The starting design is an antibody Fv, with a heavy chain (HC) and a light chain (LC), that sits against a short loop and the neighboring helices of its target, an antirestriction protein from Alphaproteobacteria.

Target sequence: MTLPPKIEANLVPEDQRLSVLPHFFGFAQMLRAEALTFGYMAKLSIDYTGGYWHYYKLDNGGFYMAPAIDTPMRVEWIGNGYQGTMSSDAAGIVATLFAINQLADELRTDAMVELYHALLDFGTEHAEQAAILSAID

Starting design: VH: EVQLVQSGAEVKKPGSSVKVSCKASGGTFRNSFISWVRQAPGQGLEWMGAIFPYYGKINYAQKFQGRVTITADESTSTAYMELSSLRSEDTAVYYCAREDADEDTKTYWGQGTLVTVSS VL: NFMLTQPHSVSESPGKTVTISCTRSSGSLDNVTFQWYQQRPGSAPTTVIYEDDKRPSGVPDRFSGSIDSSSNSASLTISGLKTEDEADYYCQSTDHVLFKAVFGGGTKLTVL

All structures and binding effects described here are predicted by computer, and none has been measured at the bench. Residues are numbered sequentially along each chain, without an antibody numbering scheme.

The target's loop presents Phe27 to HC Phe33, Glu99, Ala101 and Thr105 and to LC His96. Nearby, HC Asn31 and Ala101 rest against target Leu31. CDR-H2 covers the helical surface: HC Phe52 meets target Met30, HC Tyr54 meets target Leu31 and Glu34, and HC Tyr55 and Lys57 meet target Leu18. LC Val97 lies against target Ser19 and Pro22. This design is the first template, meaning the best design so far, from which each variant is made and against which it is judged.

The first variant combines HC Y54N with HC D100Y, and predicted affinity decreases sharply. In the template, HC Tyr54 lays its ring against target Leu31 and hydrogen-bonds to target Glu34, while HC Asp100 in CDR-H3 only grazes target Phe27. The variant has no reliable binding pose, so its new contacts are unknown. Asparagine is probably too short to do both of the tyrosine's jobs, but the added bulk at HC position 100 could also be responsible. Neither change is kept.

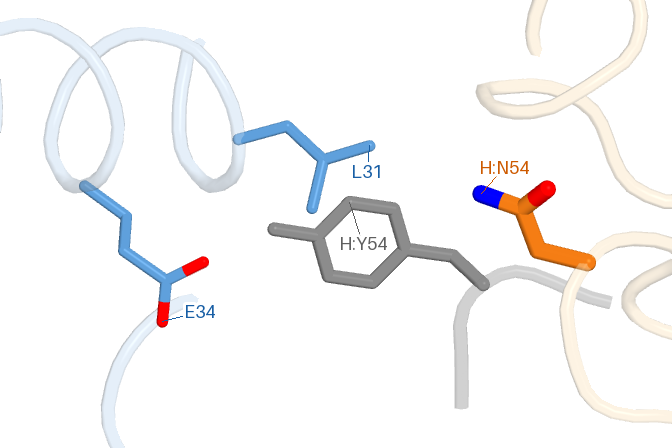
HC Y54N is overlaid on the template's pose, with the old side chain in gray, the new one in orange, and target Leu31 and Glu34 in blue. Only one of the repeated predictions is pictured each time, with dashes for its possible hydrogen bonds; the description keeps to bonds found in a majority of the models.

HC Y55I, made alone, brings a large decrease in predicted affinity. HC Tyr55 in CDR-H2 leans on target Leu18, and with isoleucine in its place the antibody cannot be positioned with confidence. Isoleucine is ordinarily a good partner for leucine, so hydrophobicity alone seems insufficient here. The site may need the reach and flat face of a ring. The template stays as it is.

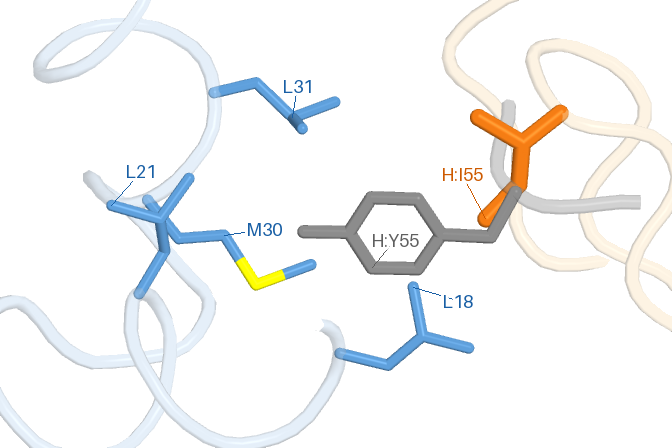
HC Y55I is superimposed on the template's pose beside target Leu18, Leu21, Met30 and Leu31.

With LC N31G, predicted affinity is essentially unchanged. LC Asn31 in CDR-L1 only brushes target Pro22 and His23, and glycine makes no lasting contact at all. Losing the side chain at so little cost suggests that the asparagine contributes little, although it is within reach of the target. The change is not adopted.

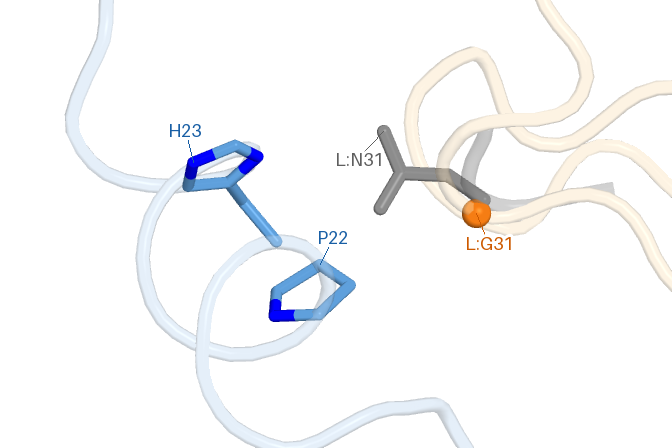
LC N31G is shown with target Pro22 and His23.

Pairing HC F52N with HC Y54V decreases predicted affinity steeply. Two CDR-H2 rings disappear together: HC Phe52, which covers target Met30, and HC Tyr54, which engages target Leu31 and Glu34. No dependable pose emerges. Asparagine is a small, polar partner for methionine, and the valine side chain cannot hydrogen-bond to glutamate, so either change could plausibly do the damage. Both are discarded.

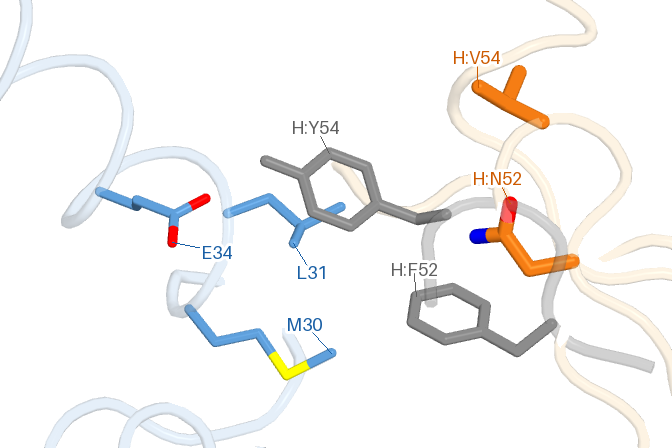
HC F52N and Y54V are overlaid on the template's pose near target Met30, Leu31 and Glu34.

The next variant carries LC N31D and LC A101S, and predicted affinity increases greatly. Where asparagine made only glancing contact, LC Asp31 now presses against target His23 and hydrogen-bonds to it. A carboxylate is a good acceptor for a histidine ring's NH, particularly if the ring carries some positive charge. Elsewhere, HC Tyr55 gains contact with target Met30. LC position 101 in CDR-L3 has no consistent target contact as either alanine or serine. The aspartate is therefore the likelier cause, though an indirect effect of the serine cannot be excluded. This variant becomes the template.

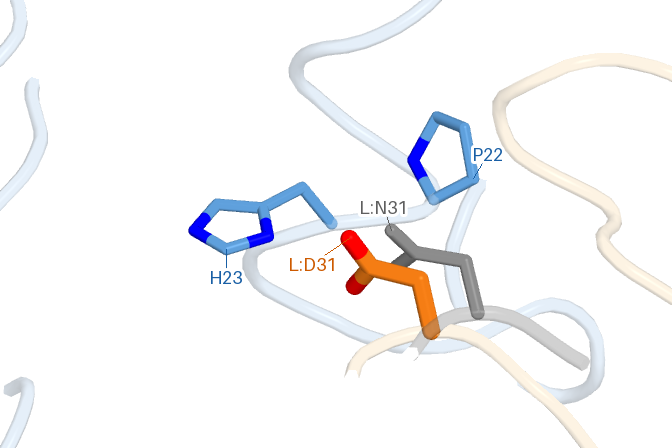
LC N31D appears next to target Pro22 and His23.

HC N31E together with LC V97Q decreases predicted affinity. Both positions keep their partners: HC Glu31 in CDR-H1 still touches target Leu31, and LC Gln97 in CDR-L3 touches target Ser19, Pro22 and His23, as valine does in the template. However, LC Asp31 loses its packing against target His23. Longer polar side chains may fit the leucine and proline surfaces less well or disturb a neighbor, but the two effects cannot be separated. The template is retained.

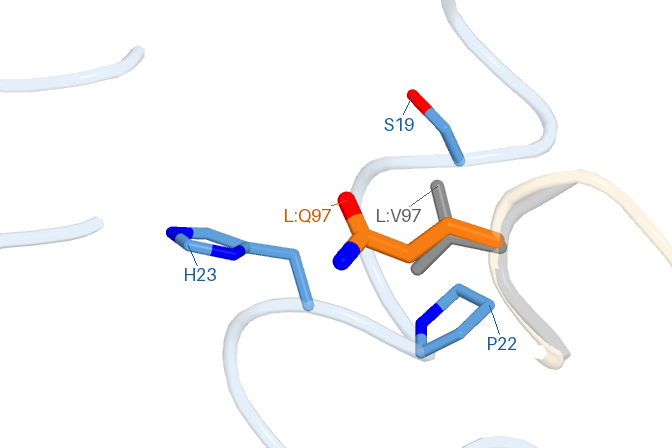
LC V97Q is shown with target Ser19, Pro22 and His23.

HC F52Y adds a single hydroxyl group, and predicted affinity decreases sharply. In the template, HC Phe52 nestles against target Phe27 and Met30, whereas the variant yields no trustworthy pose. A reasonable inference is that this nonpolar spot offers the hydroxyl neither room nor a hydrogen-bond partner. Even a conservative change can be costly in a snug site, and phenylalanine stays.

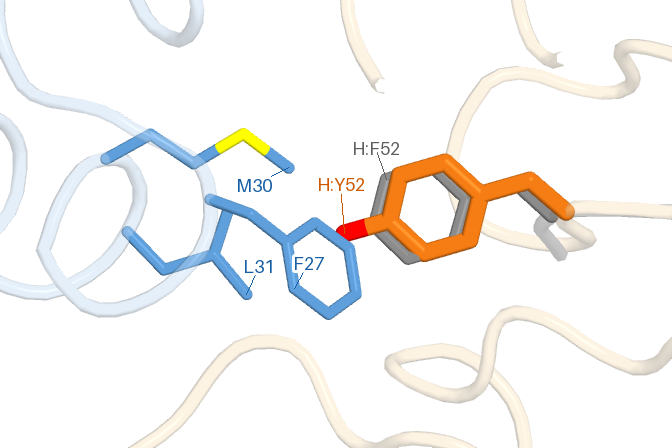
HC F52Y is drawn among target Phe27, Met30 and Leu31.

Reversing a charge in CDR-H3 with HC E99R increases predicted affinity. Arginine lies against target Phe27, as glutamate did. The new contacts appear on the other chain, where LC His96 gains a hydrogen bond to the backbone of target Pro22 and packs against target Pro22 and Gly26. An aromatic face is electron-rich, so removing a negative charge beside it may let the target's loop settle more closely into the antibody. The change is carried into the template.

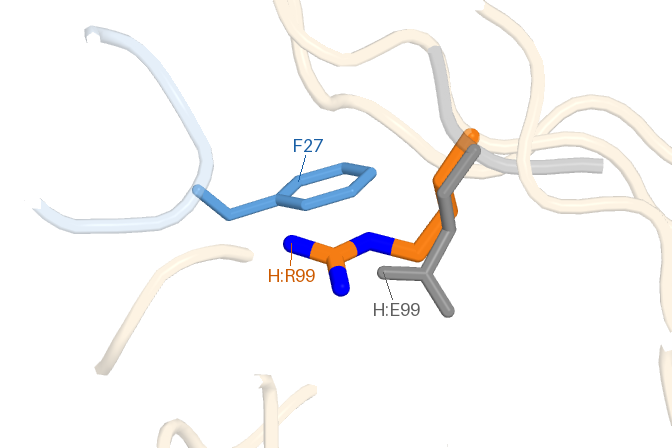
HC E99R is shown beside target Phe27.

When HC F52T and LC H96I are made together, the decrease in predicted affinity is large. The variant gives up the HC ring that covers target Met30, along with the LC histidine that bonds to the backbone of target Pro22 and touches target Gly26 and Phe27. Its pose is too uncertain to read. Threonine offers much less nonpolar surface and isoleucine has no side-chain hydrogen-bond donor, so both losses may matter. Neither change goes forward.

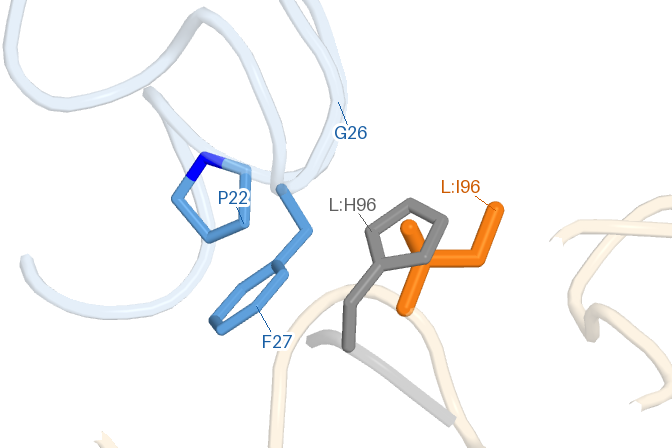
LC H96I is laid over the template's pose with target Pro22, Gly26 and Phe27.

Combining HC F33L and HC D102S gives an increase in predicted affinity. HC Leu33 in CDR-H1 keeps the contact that phenylalanine had with target Phe27, and HC Ser102 in CDR-H3 skims target Phe27 and Ala28 just as aspartate did. LC Phe99 now reaches target Phe27, perhaps because the smaller leucine leaves room for repacking. Removing another acid near the target's loop may also help, so neither change can take sole credit. The gain comes despite HC Glu103 now lying near target Glu34's fellow acid, target Glu106, a potentially repulsive pairing. Both changes join the template.

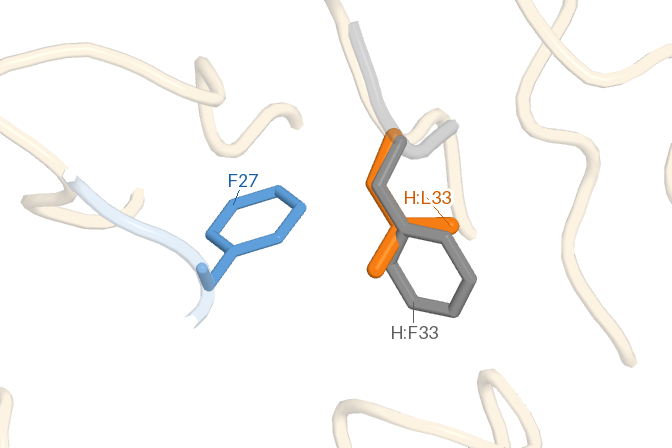
HC F33L is drawn with target Phe27.

LC D30E with LC L98K leaves predicted affinity about level. The longer LC Glu30 in CDR-L1 reaches target His23, where aspartate had no stable contact, while LC position 98 in CDR-L3 has no regular partner before or after. The close approach of HC Glu103 to target Glu106 also disappears. These shifts look favorable, so the contacts do not explain the flat result. The template is kept.

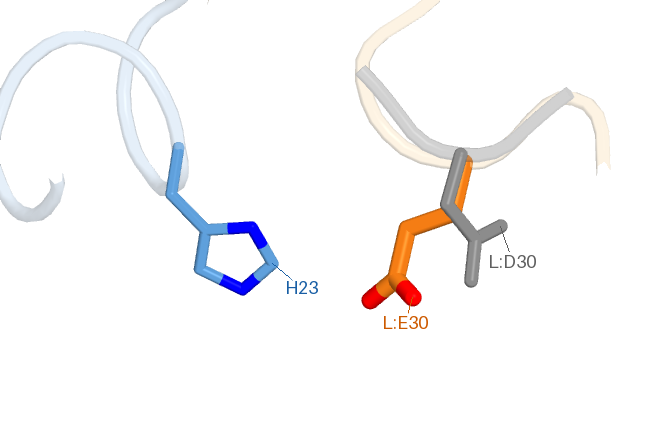
LC D30E appears alongside target His23.

After the single change HC T105Y, predicted affinity decreases markedly. HC Thr105 in CDR-H3 fits against target Phe27 and Ala28, and the tyrosine variant cannot be placed reliably. A large ring probably cannot fit where a compact side chain already meets the target's loop. Threonine remains.

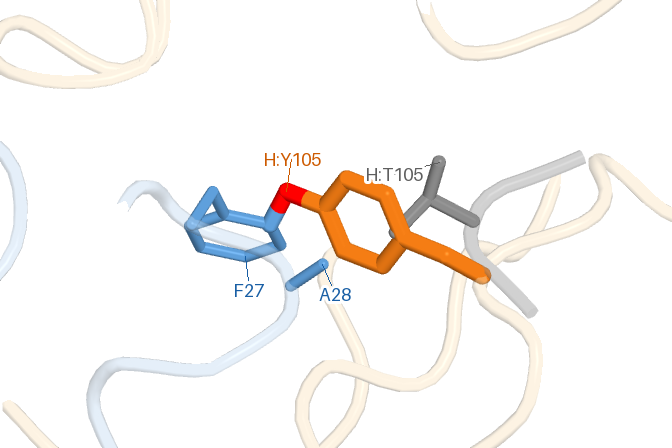
HC T105Y is superimposed on the template's pose near target Phe27 and Ala28.

In the variant with HC K57T and HC R99Q, predicted affinity holds roughly steady. HC Lys57 in CDR-H2 has no persistent contact in this template, and threonine just brushes target Leu18. HC Gln99 touches target Phe27 more lightly than arginine does. Unless the two changes offset each other, this suggests that the earlier gain at HC position 99 owes more to losing glutamate than to acquiring a positive charge. Neither change is adopted.

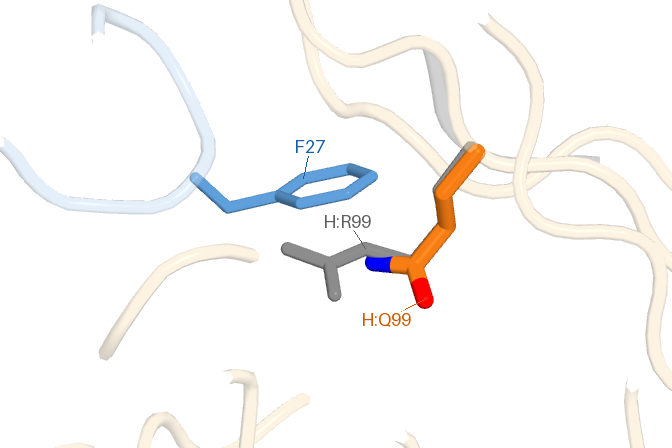
HC R99Q is shown next to target Phe27.

HC K57V plus LC D31H produces a large decrease in predicted affinity. HC Val57 makes faint contact with target Leu18, where lysine had none that lasted. LC His31 keeps a hydrogen bond to target His23 and adds packing against it, but HC Tyr55 loses its contact with target Met30. The aspartate's charge may matter more than the hydrogen bond alone, or valine may unsettle CDR-H2. The pair does not distinguish these explanations, and both changes are dropped.

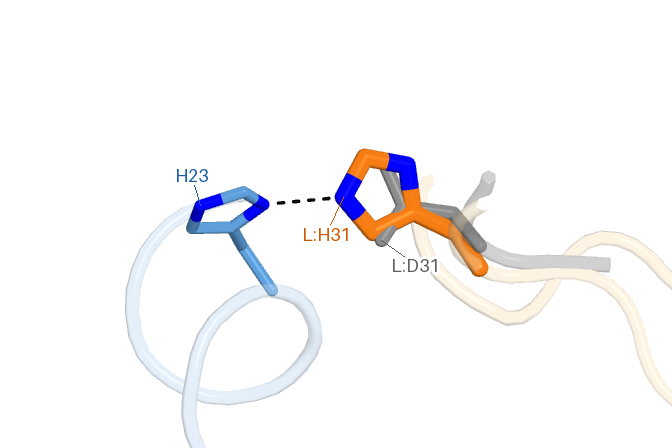
LC D31H is drawn beside target His23.

The best design overall carries HC F33L, E99R and D102S together with LC N31D and A101S. Its interface is modelled with confidence, and its predicted affinity is far higher than that of the starting design.

Final design: VH: EVQLVQSGAEVKKPGSSVKVSCKASGGTFRNSLISWVRQAPGQGLEWMGAIFPYYGKINYAQKFQGRVTITADESTSTAYMELSSLRSEDTAVYYCARRDASEDTKTYWGQGTLVTVSS VL: NFMLTQPHSVSESPGKTVTISCTRSSGSLDDVTFQWYQQRPGSAPTTVIYEDDKRPSGVPDRFSGSIDSSSNSASLTISGLKTEDEADYYCQSTDHVLFKSVFGGGTKLTVL

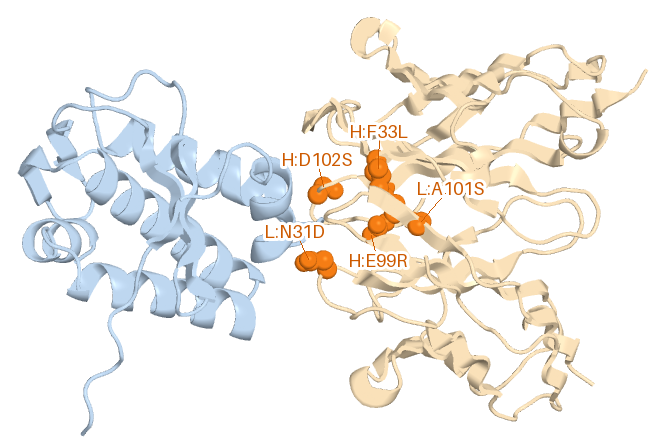
The final complex shows the target in pale blue and the antibody in pale orange, with the side chains that differ from the start as orange spheres.

The predictions favor a binder that encloses target Phe27 and covers the nonpolar helical surface beside it. Around that ring, the favored arrangement uses HC Leu33, compact HC Ala101 and Thr105, LC Phe99, and a nonacidic residue such as arginine at HC position 99. Across the helices, it uses the aromatic side chains of CDR-H2: HC Phe52 on target Phe27 and Met30, HC Tyr54 on target Leu31 with a hydrogen bond to target Glu34, and HC Tyr55 on target Leu18, Pro22 and Met30. The light chain supplies polar matches, with LC Asp31 bonding to target His23 and LC His96 to the backbone of target Pro22, next to the small nonpolar LC Val97.

The clearest things to avoid, each seen in isolation, are an added hydroxyl at HC position 52, isoleucine in place of the ring at HC 55, glutamate at HC 99 and a bulky ring at HC 105. Paired changes also argue, less directly, against replacing HC Tyr54 or LC Asp31, His96 and Val97. An extra contact at the rim does not by itself increase predicted affinity, and the predictions favor keeping the aromatic core and its polar partners intact.